Client: My target is a HicB-like antitoxin domain protein from the Terrabacteria group: MKIKALIWQEDDVWCGSVPALPGCHTWASSYEELLEMLADAVQGWLEVASEQQEVTPEKQVIELSL

My starting antibody Fv is: VH: QVQLVQSGAEVKKPGSSVKVSCKASGGTLRYYSISWVRQAPGQGLEWMGGIVPRKGRTNYAQKFQGRVTITADESTSTAYMELSSLRSEDTAVYYCARSFSHFHPSSPDFDVWGQGTLVTVSS VL: AIRMTQSPSSVSASVGDRVTITCRASQGFRLFIAWYQQKPGRAPKLLISTATTLQSGVPSRFSGGGSGRGFTLTISSLQLEDFATYYCQQDYPDGSTFGQGTKVEIK

The two are predicted to dock like this:
């Protein structure tokens, strides 16, 4: 599965954000480090979002393998 | 539904220290930074520092470097801020706030704030 | 350290007015600008993240803009509940900084 990120450089700092995941952004001192930090941020974002589901008597929680 | 609940108000003498706690309930501190922001009476917001509990990383504002210590205990979902060598100008409301930040202790976008802790420094 | 300067420091306005608050950084480095609203005796409330992203539950009359070193918060039609103090915030590698605040008062 692939997700798009916006990356850019301000002065000597690399910045990135993931538009599909609001609030998922970070920065790093190198391009390679930024890519690693963005991937980790995406995983953390999805884990937090997944833990915040609404559960009612009419609805079940299941886990899907992708 | 996540709440940050802070310890109660404190009255301190100059030269002493204060330690304020900030407990997350209804959620986790994992993947979040916790920052401390103070506000003196009638004044603006002042960032003091922050911590990423998962990484153990801290960052302190230069003004407070050497006087502030920020720690966290993931097992209790609690962050702490200790300010030493208190002076009257340290009288303020101290807030904790969280941001989604898996690595950097200084991050904006504080989406959840504690209720604030009044610290009064007087002789 | 980076300074964030807000202008104006205060504004007197009426319900229905358009209010624009400007925040300028002393050094250029930012897409990660946040805007907060604070009412007396209350903790601040996040309105805008990453300069333009409206937070859930925040009325659409609030909007963010700008780039580089100059950022704006706009209230397109001021309501009674909007009389408050507003702060910008930015994130830099060496720490975070708030602007000094802008008080929006009823005329």
């Amino acid at each position: 599965m692939k997700i798009k990120a916006l990356i850019w450089q301000e002065d000597d700092v690399w910045c990135g954000s993931v538009p599909a995941l609001p609030g998922c952004h970070t920065w790093a001192s190198s391009y390679e480090e930024l890519l690693e930090m963005l991937a980790d941020a995406v995983q953390g974002w999805l884990e937090v979002a997944s833990e915040q589901q609404e559960v009612t008597p009419e609805k079940q929680v299941i886990e899907l393998s992708l | 539904q996540v709440q940050l609940v802070q310890s109660g108000a404190e009255v301190k003498k100059p030269g002493s220290s204060v330690k304020v706690s900030c407990k997350a309930s209804g959620g986790t501190l994992r993947y979040y930074s916790i920052s401390w922001v103070r506000q003196a009476p009638g004044q603006g917001l002042e960032w003091m520092g922050g911590i990423v509990p998962r990484k153990g990383r801290t960052n302190y504002a230069q003004k407070f470097q050497g006087r502030v210590t920020i720690t966290a205990d993931e097992s209790t979902s609690t962050a702490y801020m200790e300010l030493s060598s208190l002076r009257s100008e340290d009288t303020a409301v101290y807030y904790c706030a969280r941001s989604f930040s898996h690595f950097h202790p200084s991050s904006p976008d504080f989406d959840v704030w504690g209720q604030g802790t009044l610290v009064t420094v007087s002789s | 350290a980076i300074r964030m300067t807000q202008s104006p420091s205060s504004v007197s306005a009426s319900v229905g007015d358009r209010v624009t608050i400007t925040c300028r950084a002393s050094q250029g480095f930012r897409l990660f600008i946040a805007w907060y609203q604070q009412k007396p005796g209350r903790a601040p409330k996040l309105l805008i993240s990453t300069a333009t992203t409206l937070q859930s539950g925040v009325p659409s009359r609030f909007s963010g803009g700008g780039s580089g070193r100059g950022f704006t918060l706009t209230i397109s039609s001021l309501q009674l509940e909007d009389f408050a103090t507003y702060y910008c915030q930015q994130d830099y590698p060496d720490g975070s900084t708030f602007g000094q605040g802008t008080k929006v008062e009823i005329k």

Where does it sit?

Consultant: Across a helical face, from Met37 to Val48, and neighbouring strands carrying Glu10, Val13, His25 and Trp27. H: and L: mark the antibody's heavy and light chains, each numbered sequentially; unprefixed residues are the target's. Every structure and outcome here is computed, and none is measured.

Client: H:Arg54 forms a salt bridge with Asp40, while H:Arg30 grazes Val48 and L:Gly28 grazes Asp11. Does H:Arg30→Phe/H:Arg54→Lys/L:Gly28→Lys make a better binder?

Consultant: No, a worse one, by prediction, with no reliable pose. Lysine keeps the charge but may not reproduce arginine's pairing with Asp40.

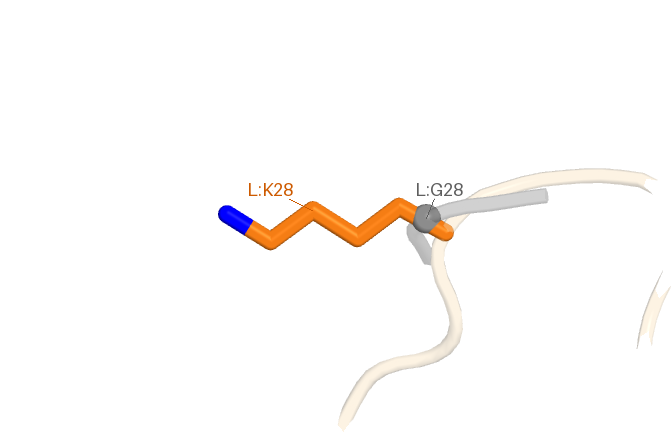
L:Gly28→Lys, with the old side chain gray and the new orange; target residues would be blue, but none is close enough. These views use one predicted model apiece and draw its polar contacts as dashes; the text goes by what most predictions agree on, which may be fewer bonds.

Client: H:Tyr32 rests on Val48, H:Phe100 on Cys24, Ala41, Gly44 and Trp45, and L:Phe29 on Glu10 and Val13. Does H:Tyr32→Ile/H:Phe100→Asn/L:Gly28→Tyr/L:Phe29→Trp improve binding?

Consultant: No, predicted binding worsens, and the placement is uncertain. Small, polar asparagine probably covers that nonpolar patch poorly.

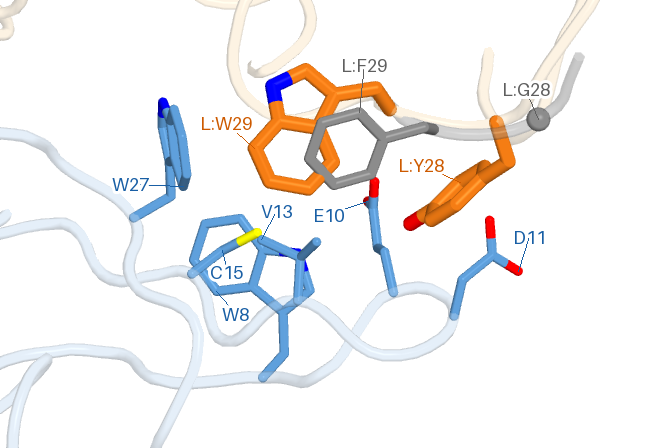
L:Phe29→Trp/L:Gly28→Tyr, overlaid on the parent's pose near Glu10, Asp11 and Val13.

Client: H:His102 lies against Met37, Asp40 and Ala41, hydrogen-bonding to Asp40 and the Met37 backbone. Could H:Arg30→Pro/H:Tyr32→Val/H:His102→Tyr/L:Phe29→Asn weaken the interaction?

Consultant: Yes, it likely does. No trustworthy pose emerges, but tyrosine may crowd the helix, and two aromatic contacts lose their rings.

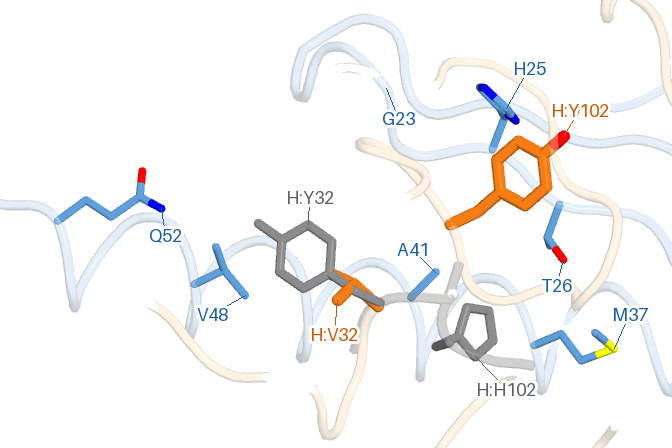
H:His102→Tyr/H:Tyr32→Val, overlaid on the parent's pose near Met37, Ala41 and Val48.

Client: H:His104 touches Trp27 and Met37 and hydrogen-bonds to the Trp27 backbone. Should I worry about H:Phe100→His/H:His104→Phe/L:Phe29→Tyr?

Consultant: Yes, binding is predicted to worsen greatly, with no dependable pose. Phenylalanine cannot make that hydrogen bond, and histidine puts polarity on the nonpolar patch.

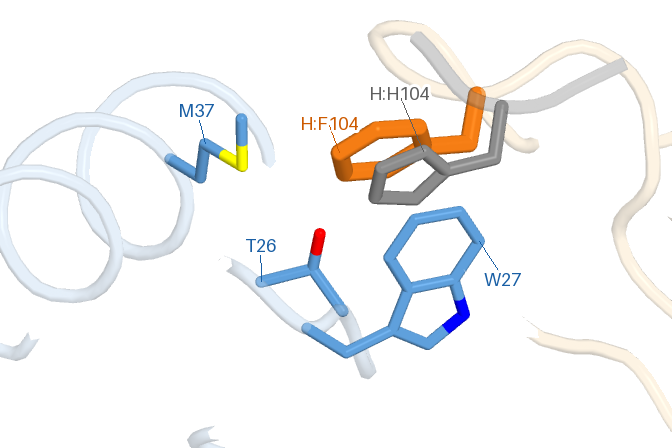
H:His104→Phe beside Thr26, Trp27 and Met37.

Client: H:Tyr31 covers Gly44, Glu47 and Val48, hydrogen-bonding to Glu47; H:Phe103 touches Met37. Is H:Arg30→Ile/H:Tyr31→Ser/H:Phe100→Glu/H:Phe103→Met stronger or weaker than the parent?

Consultant: Much weaker, the prediction says, and it cannot be placed confidently. Three rings leave the helix, and burying glutamate there is probably costly.

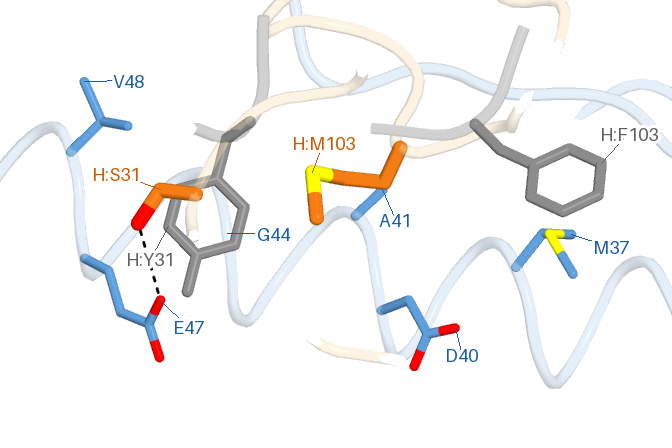
H:Tyr31→Ser/H:Phe103→Met beside Met37, Gly44, Glu47 and Val48.

Client: H:Asp109 hydrogen-bonds to His25, L:Arg30 pairs with Glu10, and L:Phe32 contacts Trp8, His25 and Thr26. What happens with H:Tyr32→Val/H:Asp109→His/L:Arg30→Glu/L:Phe32→Lys?

Consultant: Predicted binding drops sharply, leaving the geometry unresolved. Glutamate would repel Glu10, and lysine offers the strands no flat face.

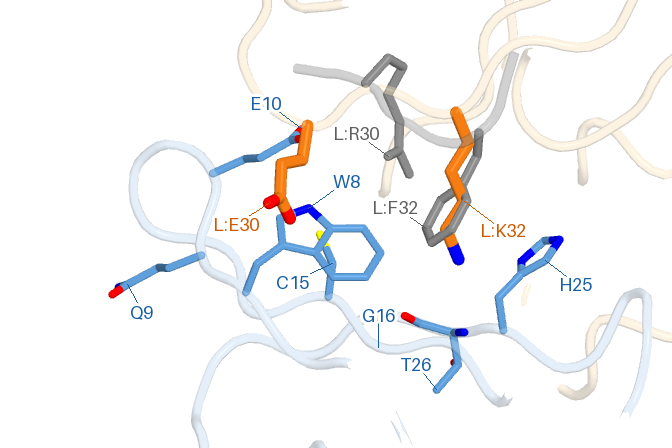
L:Phe32→Lys/L:Arg30→Glu, overlaid on the parent's pose near Trp8, Glu10 and His25.

Client: L:Pro93 sits against Trp27. Does H:Tyr31→Lys/L:Gly28→Asn/L:Phe32→Gln/L:Pro93→Phe give a better binder?

Consultant: No, a far worse one in the model, with no settled pose. Lysine could pair with Glu47, but that may not repay losing rings on both the helix and the strands.

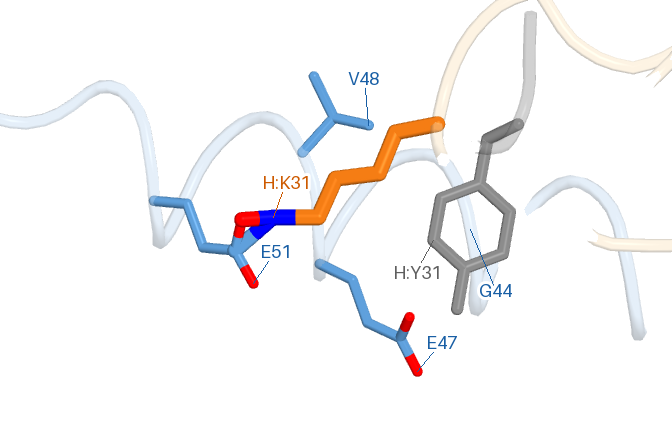
H:Tyr31→Lys beside Gly44, Glu47 and Val48.

Client: Does H:Arg54→Lys/H:Phe100→Met/H:Phe103→Tyr/L:Phe32→Trp improve binding? The first three touch the helix, the last the strands.

Consultant: No, binding is expected to worsen, and the pose is unreliable. These edits are conservative, so shape may matter as well as chemical class, though none can be blamed alone.

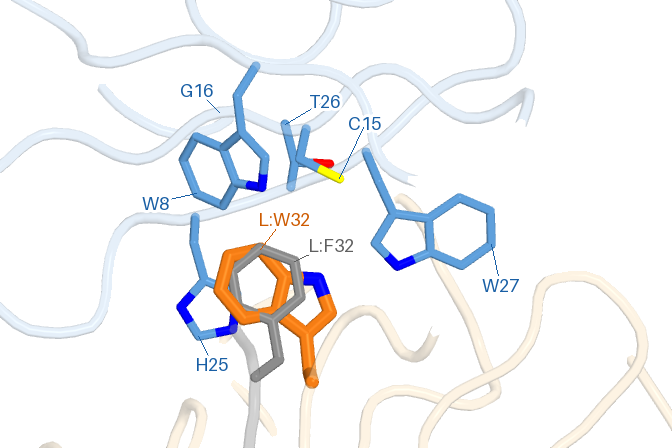
L:Phe32→Trp beside Trp8, His25, Thr26 and Trp27.

Client: H:Arg57 and H:Ser107 make no lasting contact; H:Phe103 meets Met37 and L:Pro93 meets Trp27. Could H:Arg57→Thr/H:Phe103→Tyr/H:Ser107→Ala/L:Pro93→Val weaken the interaction?

Consultant: Unlikely; it should strengthen it, so this becomes the parent. H:Tyr103 keeps Met37 and adds packing and a hydrogen bond with Asp40, while L:Val93 keeps Trp27. L:Tyr92 gains a hydrogen bond to Asp11, though H:His102 loses packing on Asp40 and Ala41. The new hydroxyl plausibly helps, but the same edit was in the previous, weaker variant, so it guarantees nothing.

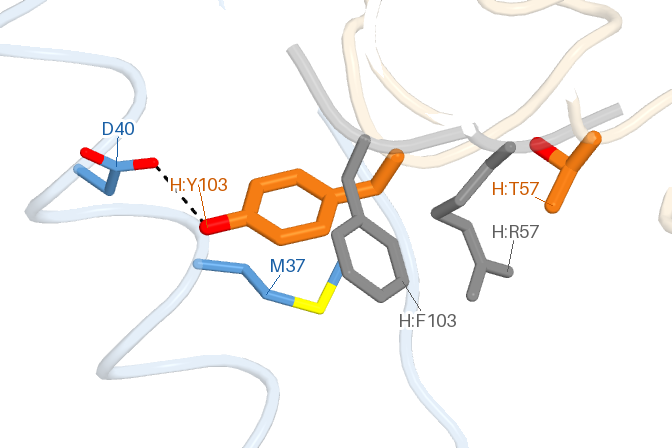
H:Phe103→Tyr/H:Arg57→Thr, with Met37 and Asp40.

Client: H:Arg30 now pairs with Glu47, beside the rings covering the helix. I'm worried H:Arg30→Val/H:Tyr31→Phe/H:Tyr32→Lys/H:Phe100→His might wreck binding. Should I be?

Consultant: Yes, binding is predicted to worsen. The pose shifts, and H:His100 leaves the patch for Val48. The salt bridge and hydrogen bond to Glu47 disappear, as do the hydrogen bonds from H:His102 and H:Tyr103 to Asp40. New H:His102 contacts with His25 and Thr26 apparently don't compensate.

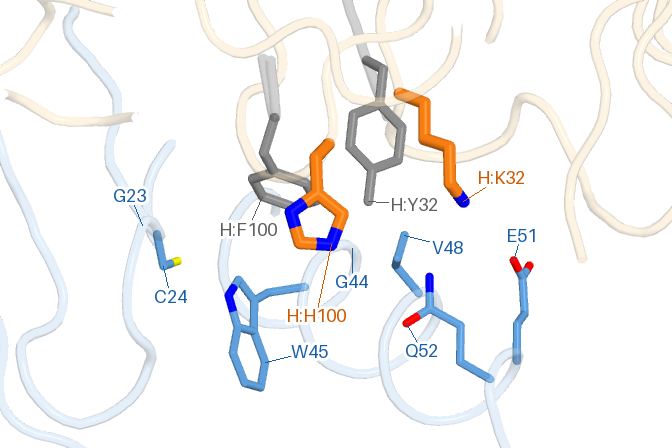
H:Phe100→His/H:Tyr32→Lys, with Cys24, Gly44, Trp45 and Val48.

Client: H:His104 holds Trp27, H:Pro108 touches His25, and L:Phe29 spans Glu10, Val13, Cys15 and Trp27. Is H:His104→Thr/H:Pro108→Val/L:Phe29→Leu stronger or weaker?

Consultant: Far weaker, as modelled, with no credible pose. Threonine may be too short to reach the Trp27 backbone, and leucine covers less than a ring.

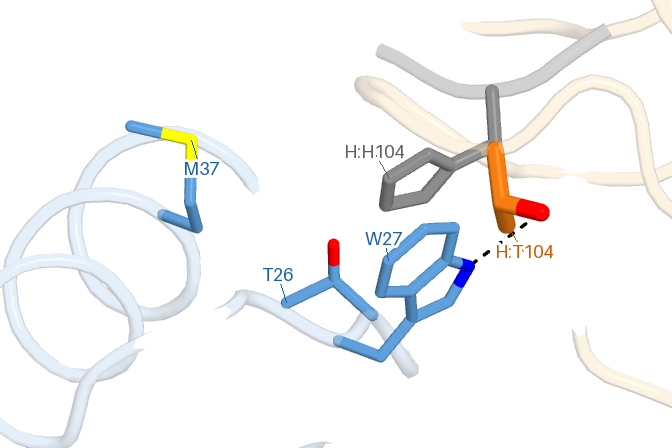
H:His104→Thr beside Thr26, Trp27 and Met37.

Client: L:Leu31 touches Trp8, framework residue L:Ser49 has no steady partner, and H:Arg30 and H:Phe100 hold the helix. I'm planning H:Arg30→Val/H:Phe100→Leu/L:Leu31→Ile/L:Ser49→Ala. What happens?

Consultant: Computed binding falls steeply, and the position is unclear. The Glu47 salt bridge cannot form, and hydrophobicity alone may not suffice over Gly44, whose lack of a side chain suits a flat ring.

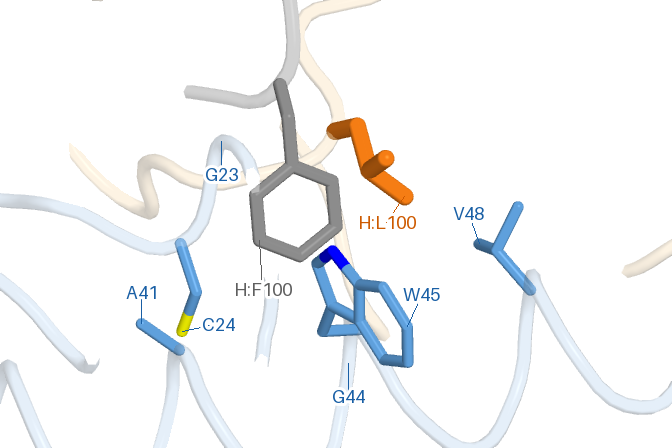
H:Phe100→Leu beside Cys24, Ala41, Gly44 and Trp45.

Client: Does H:Arg30→Lys/H:Tyr31→Asn/H:Tyr32→Ser/L:Leu31→Glu make a better binder? Those residues contact Glu47, Gly44, Val48 and Trp8.

Consultant: No, a worse one is predicted. H:Asn31 keeps the Glu47 hydrogen bond without the packing, H:Ser32 loses Val48, and H:Lys30 and L:Glu31 only brush their partners. The pose shifts, and H:Phe100 loses Cys24, Ala41 and Gly44, suggesting the tyrosines help seat it.

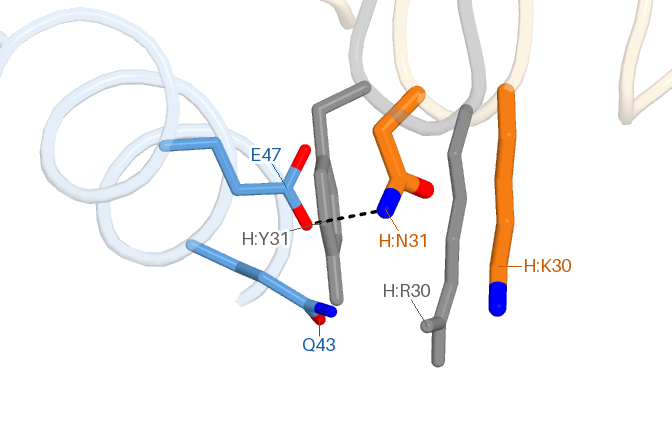
H:Tyr31→Asn/H:Arg30→Lys near Gln43 and Glu47, with the parent overlaid on the new pose.

Client: H:Tyr32 touches Val48, H:His104 and L:Val93 touch Trp27, and L:Gln55 makes no steady contact. Does H:Tyr32→Met/H:His104→Val/L:Gln55→Phe/L:Val93→Met improve binding?

Consultant: No, it is predicted to be much worse, with no convincing pose. Valine's side chain cannot hydrogen-bond to the Trp27 backbone, which may contribute.

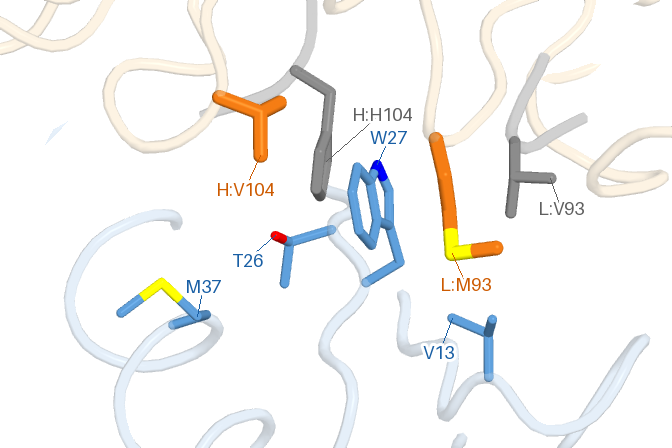
H:His104→Val/L:Val93→Met near Val13, Trp27 and Met37.

Client: H:Ser101 and L:Ser96 lack steady contacts, and L:Leu31 rests on Trp8. Could H:Ser101→Asn/L:Leu31→Phe/L:Ser96→Thr weaken the interaction?

Consultant: Unlikely; the prediction is stronger binding, and all three carry forward. H:Asn101 hydrogen-bonds to Thr26, L:Phe31 stays on Trp8, and L:Phe32 gains Cys15 and Trp27, although H:His104 loses Met37. Asparagine's longer reach and fuller aromatic coverage of the strands may both help.

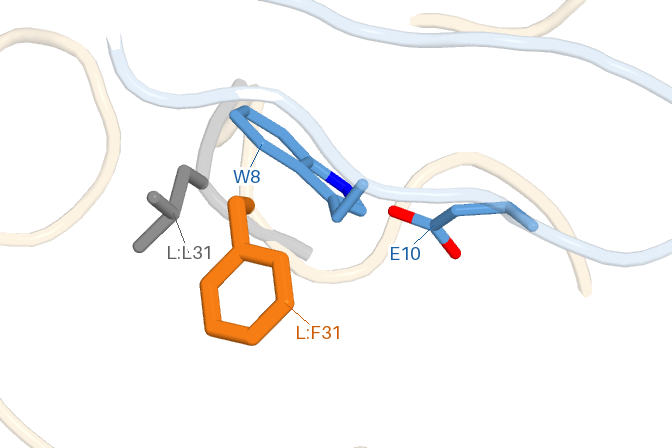
L:Leu31→Phe beside Trp8 and Glu10.

Client: H:Pro108 packs against His25, L:Gly28 skims Glu10, and L:Thr53 skims Pro22. Should H:Pro108→Met/L:Gly28→Ala/L:Thr53→Ser worry me?

Consultant: Yes, predicted binding worsens. H:Met108 keeps His25 and L:Arg30 gains a salt bridge with Asp11, but both glancing contacts vanish, H:Asn101 loses Thr26, and L:Phe29 loses Glu10 and Val13. Replacing proline and glycine may reshape their loops.

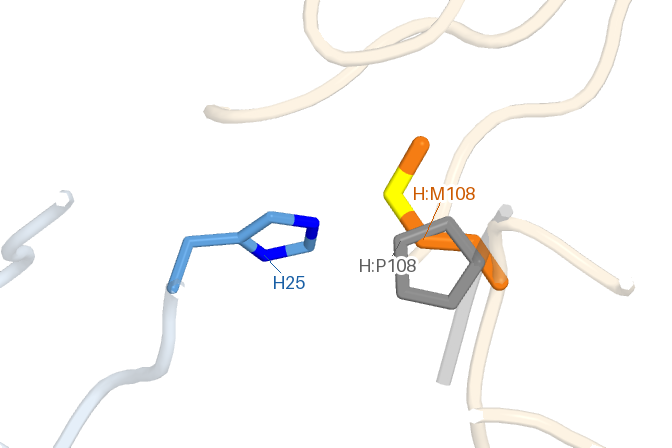
H:Pro108→Met beside His25.

Client: H:His102 hydrogen-bonds to Asp40, L:Asp91 now only grazes Trp27, and H:Lys55 and L:Ile33 have no steady partners. Is H:Lys55→Arg/H:His102→Ala/L:Ile33→Leu/L:Asp91→Glu stronger or weaker?

Consultant: Stronger, by prediction, so it becomes the parent. L:Glu91 packs against Trp27 and hydrogen-bonds to it, probably thanks to its extra length. H:Ala102 hardly reaches Asp40, but H:Arg54 regains its salt bridge there, while H:Pro108 loses His25. H:Arg55 and L:Leu33 still lack steady contacts, so contacts don't explain any part they play.

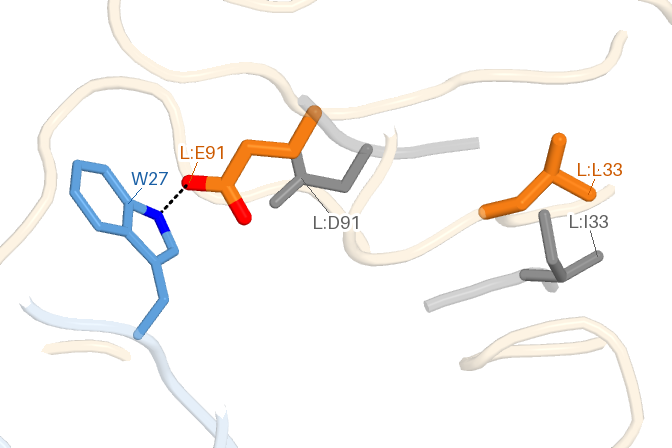
L:Asp91→Glu/L:Ile33→Leu, with Trp27.

Client: Which design is best overall?

Consultant: That last variant, predicted to bind far better than the start, though its interface is only moderately certain: VH: QVQLVQSGAEVKKPGSSVKVSCKASGGTLRYYSISWVRQAPGQGLEWMGGIVPRRGTTNYAQKFQGRVTITADESTSTAYMELSSLRSEDTAVYYCARSFNAYHPSAPDFDVWGQGTLVTVSS VL: AIRMTQSPSSVSASVGDRVTITCRASQGFRFFLAWYQQKPGRAPKLLISTATTLQSGVPSRFSGGGSGRGFTLTISSLQLEDFATYYCQQEYVDGTTFGQGTKVEIK

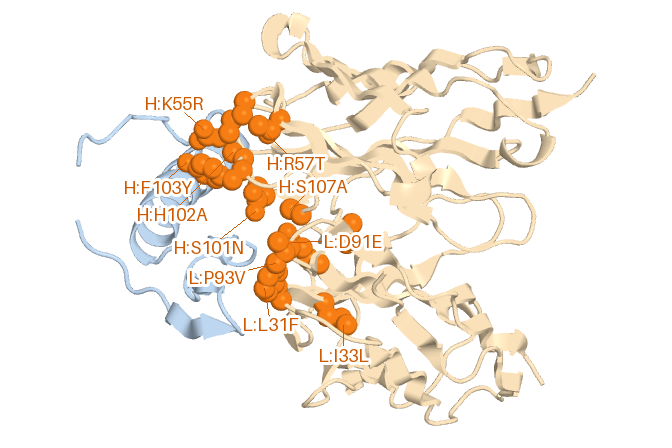
The final complex, with the target pale blue, the binder pale orange and changed side chains as orange spheres.

Client: What does this target want?

Consultant: The predictions favor aromatic rings on both surfaces: H:Phe100 over Cys24, Ala41, Gly44 and Trp45, H:Tyr31 over Gly44 and Glu47, H:Tyr103 on Met37, L:Phe29 on Val13, and L:Phe32 across Cys15, His25, Thr26 and Trp27.

Around these, they favor polar groups long enough to reach a partner: H:Arg54 and H:Tyr103 to Asp40, H:Tyr31 to Glu47, H:Asn101 to Thr26, H:Asp109 to His25, and H:His104 and L:Glu91 to Trp27. H:His102 can give way to alanine.

They disfavor replacing H:Phe100, H:Tyr31, H:Tyr32, H:His104, L:Phe29 or L:Phe32, even with similar residues, and probably also placing an acid opposite Glu10. Edits always come in groups here, so each single-position preference remains an inference.